# Shaping a minibinder against the universal stress protein UspA

Target, UspA from Halobacteria: MKRALVVIDDTDKHRELFAEAVEIVRGTDAELELFSWVTPDEFESDVETLEAAEQAGGGTYSNATANDIVTNFAHEFAEAVCGSNLPQYDVSSAVTEDDAVAEHILDAARQSDCDHIFLVGRRRSPTGKVLFGDVAQEVILNFDGNVTVSMS

Starting binder, 90 residues: GARLSLKLRPLDDGRRYEISQRFSGDDGSSTRTYVLSADQAVDFLARLSPRMRRFFKRTGLSPEFERRLRKRRAEVAREVRRRARRRRRR

The site on UspA was largely helical and rich in acidic residues. One target helix presented T49, L50, A53, A56 and G57, a patch of small or nonpolar residues bordered by D46 and E54. A loop led from there to a second helix, bearing D68, I69, N72, F73 and E76, with D9 and D10 nearby. The binder met this surface with three strands, two helices and a loop.

Every structure and every effect on binding described here was computed, not measured. Each round mutated the parent, meaning the best design up to that point.

## Round 1: Positions 51 and 55

R to K at position 51 and F to L at position 55, both in the binder's second helix, were together predicted to strengthen binding. Lysine preserved what arginine had offered the target: a salt bridge to D9, a hydrogen bond to the W37 backbone and packing against F73. Leucine stayed against target E76 but exchanged F73 for N72. The smaller side chains may have fitted more easily, although neither was tested alone. Both were carried forward.

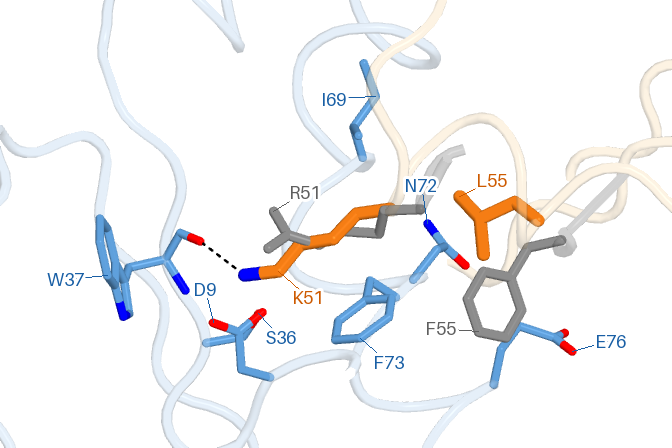
R to K at position 51 and F to L at position 55, with old side chains gray, new ones orange and target residues, including D9, W37, N72 and F73, blue. Only one of the repeated predictions is pictured each time, with dashes for its possible hydrogen bonds; the text follows the consensus of the predictions, so the two can differ.

## Round 2: Positions 44 and 49

F to W at position 44, in the first helix, and S to T at position 49, in the following loop, were predicted to weaken binding greatly. In the parent, F44 rested on target T49, L50 and A53, while S49 hydrogen-bonded to target D46. Added bulk may have crowded these close contacts, but the mutant could not be placed reliably on the target, leaving the cause uncertain. The parent was retained.

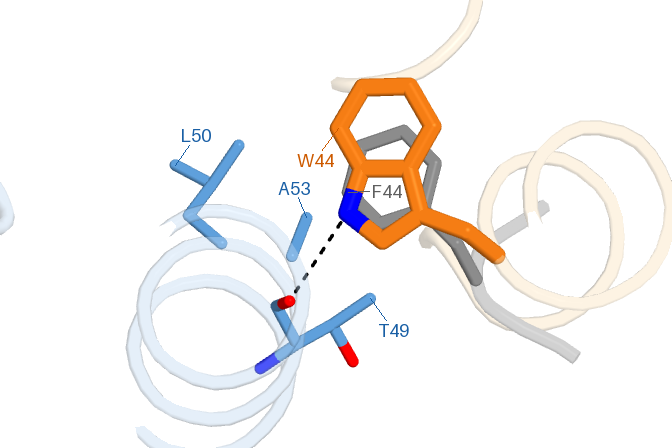
F to W at position 44, beside target T49, L50 and A53.

## Round 3: Positions 36, 56 and 57

L to V at position 36, in the third strand, came with F to I at position 56 and K to N at position 57, in the fourth. Predicted binding weakened sharply, and the set was discarded. The shorter valine only grazed target A53 and A56, which leucine had covered. The binder also lost the packing of F56 on target L50 and the salt bridge from K57 to target E76. Reduced nonpolar coverage was a plausible cause.

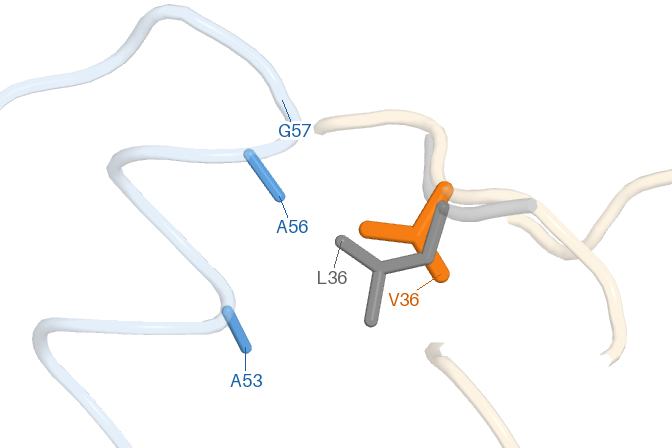
L to V at position 36, with target A53, A56 and G57.

## Round 4: Positions 48 and 55

L to I at loop position 48 and L to S at position 55 were predicted to weaken binding. Isoleucine still packed on target T49. The small, polar serine, however, only brushed target N72 and E76, where leucine had sat firmly, and binder L4 also lost its packing on N72. This suggested that position 55 needed more bulk than serine supplied. Neither mutation was kept.

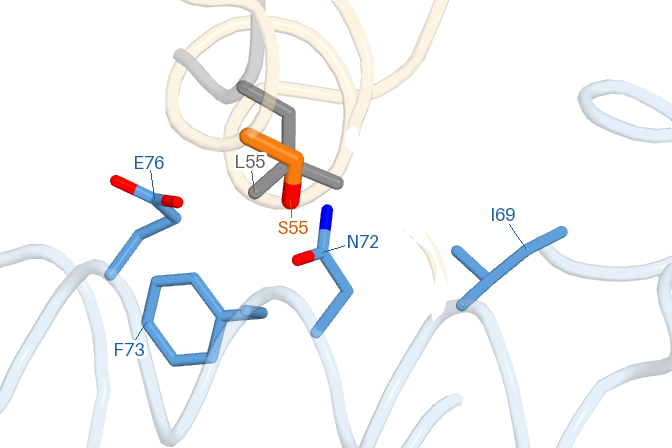
L to S at position 55, among target I69, N72, F73 and E76.

## Round 5: Positions 23 and 32

With F to R at position 23, in the second strand, and R to D at position 32, in the third, binding was predicted to strengthen. Position 23 traded packing on target A64 for a salt bridge to D68. Binder R32 had only glancing contacts in this parent, so little was given up when aspartate merely skimmed target T60. Binder K51 also gained a hydrogen bond to target S36. The pair entered the parent.

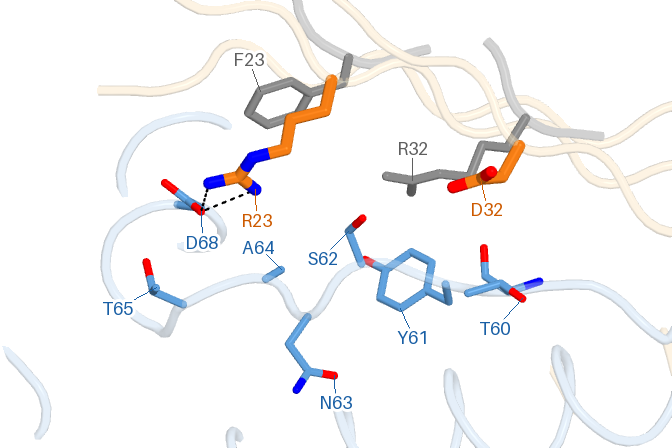
F to R at position 23 and R to D at position 32, near target T60, S62, A64 and D68.

## Round 6: Positions 6, 34 and 54

L to Y at position 6 in the first strand, Y to F at position 34 in the third and R to Y at position 54 in the second helix were predicted to strengthen binding. Arginine at 54 had packed only on target F73, whereas tyrosine spread across D10, F73, E76 and F77. Binder F34 remained on target A53 and G57, and binder Y6 lightly met target A64. The broad ring at 54 may have helped offset the loss of the salt bridge from binder K51 to target D9. All three were adopted.

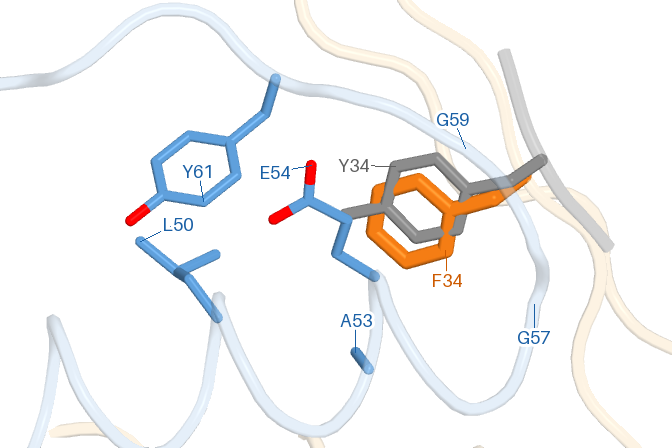
Y to F at position 34, with target A53, E54, G57 and G59.

## Round 7: Positions 3, 36 and 44

R to E at position 3, in the first strand, joined L to E at position 36 and F to H at position 44. The combination was predicted to weaken binding severely and was dropped. Position 3 lost target H75, position 36 kept only a faint contact with A53, and histidine at 44 missed L50. Placing polar groups over the nonpolar patch, and adding negative charge near an acidic target, probably both carried a cost.

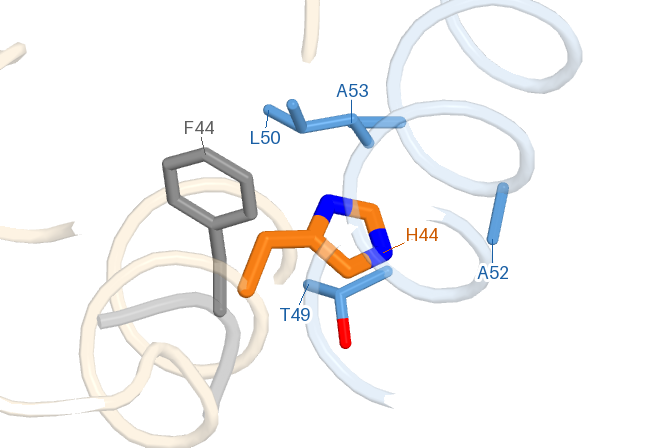
F to H at position 44, facing target T49, L50, A52 and A53.

## Round 8: Positions 1 and 57

G to D at position 1, the binder's N terminus, and K to L at position 57 left predicted binding essentially unchanged. Neither residue at position 1 made a lasting contact. Leucine at 57 gave up the salt bridge to target E76, while binder K51 regained its bridge to target D9. The K57 pairing therefore seemed dispensable, but the parent stayed as it was.

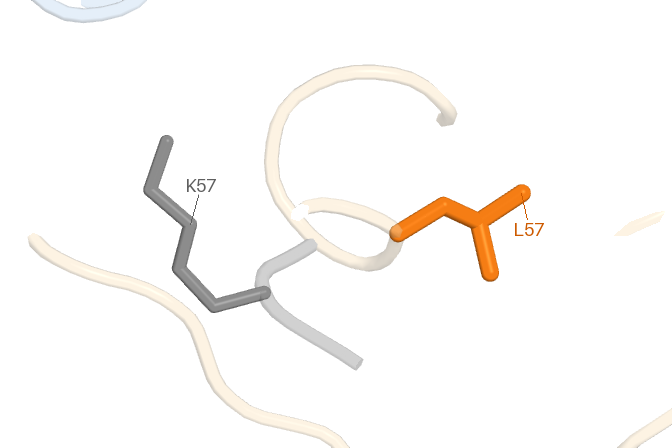
K to L at position 57, with the old binder superimposed on the new pose and no target residue near enough to draw.

## Round 9: Positions 7, 23 and 56

K to F at position 7, in the first strand, R to F at position 23 and F to V at position 56 made little difference to predicted binding. Positions 7 and 56 had no persistent contact before or after. Phenylalanine at 23 returned to target A64, giving up the D68 salt bridge. New contacts may have compensated, including binder R3 with target E79 and binder Y6 with target L50. The mutations were not kept.

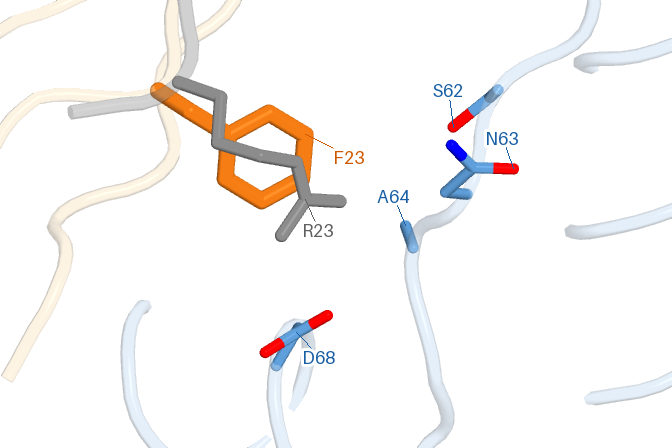
R to F at position 23, beside target S62, N63, A64 and D68.

## Round 10: Positions 21, 52 and 61

Q to K at position 21 in the second strand, M to A at position 52 in the second helix and L to V at loop position 61 were predicted to strengthen binding. Glutamine had lain against target Y61 and S62; lysine instead paired its charge with E54 and hydrogen-bonded to the T60 backbone. Alanine kept target D46 and I69 but released L50. Binder Y6 now packed on that leucine and hydrogen-bonded to target E54, while position 61 stayed out of contact. Engaging E54 was a likely contributor, and all three mutations were carried forward.

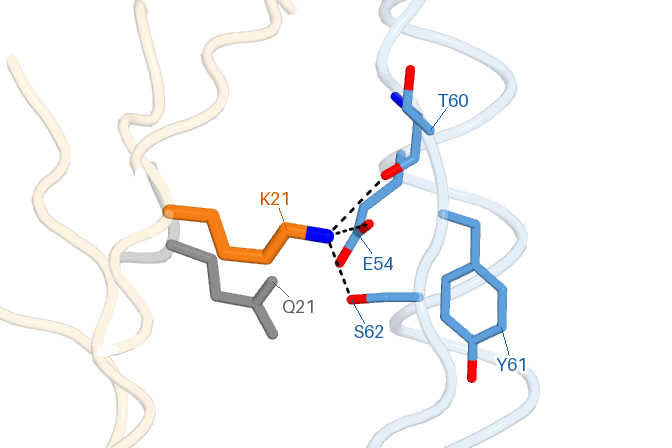
Q to K at position 21, with target E54, T60, Y61 and S62.

## Round 11: Positions 23, 34 and 47

R to Q at position 23, F to L at position 34 and R to A at position 47, in the first helix, greatly weakened predicted binding. Neutral glutamine lost the salt bridge to target D68, while position 47 remained peripheral. Leucine still reached target A53 and G57, but binder V35 lost its backbone hydrogen bond to G57 and binder L36 its packing on A53. A ring at 34 may have helped seat the whole strand. The parent stood.

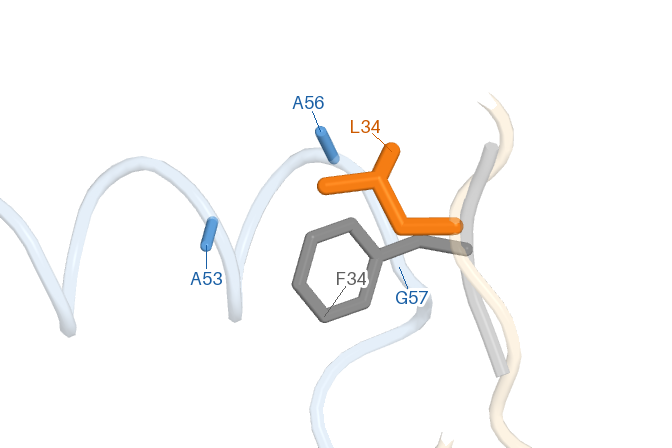
F to L at position 34, near target A53, A56 and G57, with the old binder superimposed on the new pose.

## Round 12: Positions 48 and 54

After L to S at position 48 and Y to D at position 54, binding was predicted to weaken sharply. Serine could not reproduce leucine's packing on target T49 and L50. Aspartate kept target F73 and gained a backbone hydrogen bond to N72, but lost D10 and E76, whose negative charges probably repelled it. Both mutations were rejected.

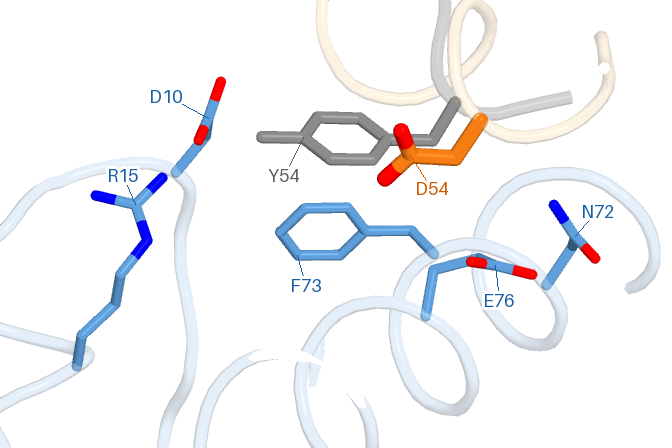
Y to D at position 54, among target D10, N72, F73 and E76.

## Round 13: Positions 36 and 44

L to F at position 36 and F to Q at position 44 were predicted to weaken binding greatly. Glutamine, like histidine earlier, held target T49 and A53 but missed L50. Phenylalanine at 36 added a contact with target G57, yet binder V35 lost its backbone bond to that glycine and binder F34 left target A53. The larger ring may have displaced its own strand. The parent was unchanged.

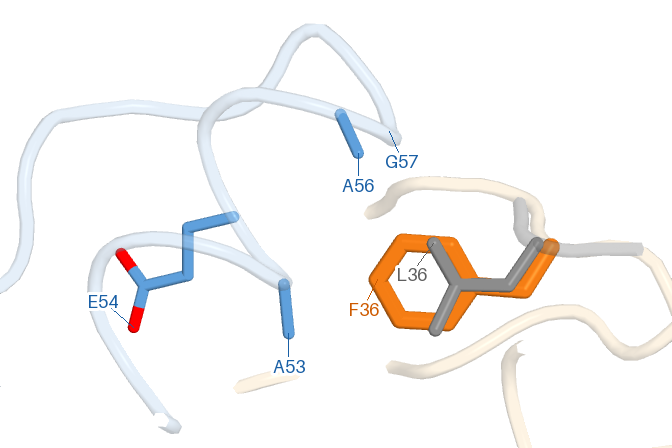
L to F at position 36, against target A53, E54, A56 and G57.

## Round 14: Positions 4 and 55

L to R at position 4, in the first strand, and L to Y at position 55 brought a large predicted weakening of binding. Both made new hydrogen bonds, arginine to target S62 and N63 and tyrosine to the backbone of D68 and I69. However, binder R23 lost target D68, and binder V35 lost its bond to target G57. The new bonds apparently came at the expense of the wider fit, and the pair was discarded.

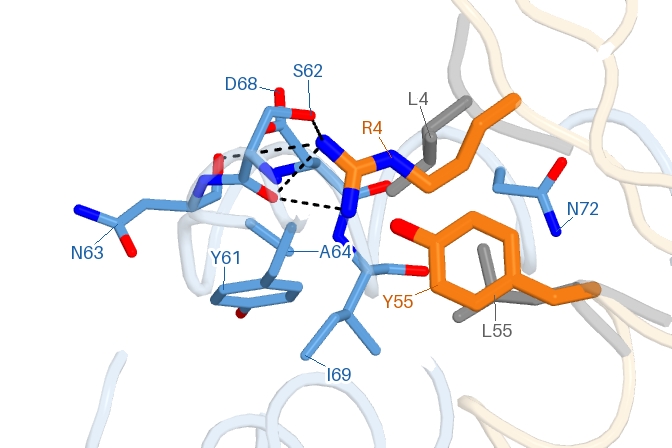
L to R at position 4 and L to Y at position 55, with target S62, N63, D68, I69 and N72.

## Round 15: Positions 3, 51 and 54

R to S at position 3, K to T at position 51 and Y to Q at position 54 were predicted to weaken binding. Serine forfeited salt bridges to target E76 and E79. Threonine packed on target I69 and F73 but lacked lysine's bonds to D9, S36 and W37, and glutamine lost D10 and E76. Withdrawing partners from so many acidic residues probably explained the decline. None of the three was kept.

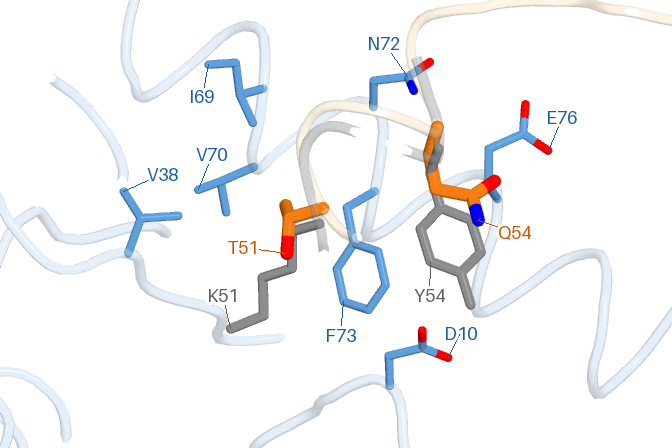
K to T at position 51 and Y to Q at position 54, near target D10, I69, N72, F73 and E76.

## The final design

The best design emerged from round 10 and included the mutations of rounds 1, 5 and 6. It was predicted to bind far more strongly than the starting binder, and its interface was modelled with confidence.

Final binder: GARLSYKLRPLDDGRRYEISKRRSGDDGSSTDTFVLSADQAVDFLARLSPKARYLFKRTGVSPEFERRLRKRRAEVAREVRRRARRRRRR

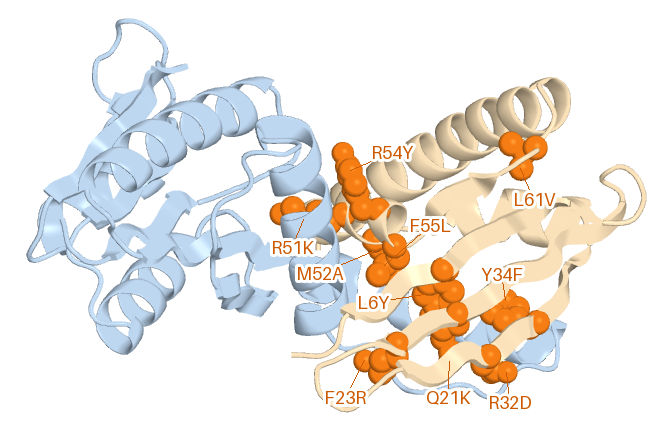
The final complex, with the target pale blue, the binder pale orange and side chains that differ from the start as orange spheres.

## What UspA asked of a binder

The predictions favored close nonpolar coverage of the target helix from T49 to G57, supplied by binder F34, L36, F44 and L48 and accompanied by a backbone hydrogen bond from binder V35. Against the other target helix, they favored leucines at binder positions 4 and 55 and a broad tyrosine at 54. Alanine sufficed at 52.

Around these contacts, the preferred designs gave the target's acids positive or hydrogen-bonding partners. Binder K51 met target D9, binder K21 and Y6 met E54, binder S49 met D46, and binder R3 met E76 and E79. The salt bridges from binder R23 and K57 appeared more replaceable.

The changes to avoid were polar residues over the nonpolar patch, new acids facing the target's own, and shifts in size at closely fitted positions such as 36 and 44. Because mutations always came in groups, these preferences remained inferences. Overall, the predictions favored adding charge partners while leaving the nonpolar packing and backbone hydrogen bonding along the target helix intact.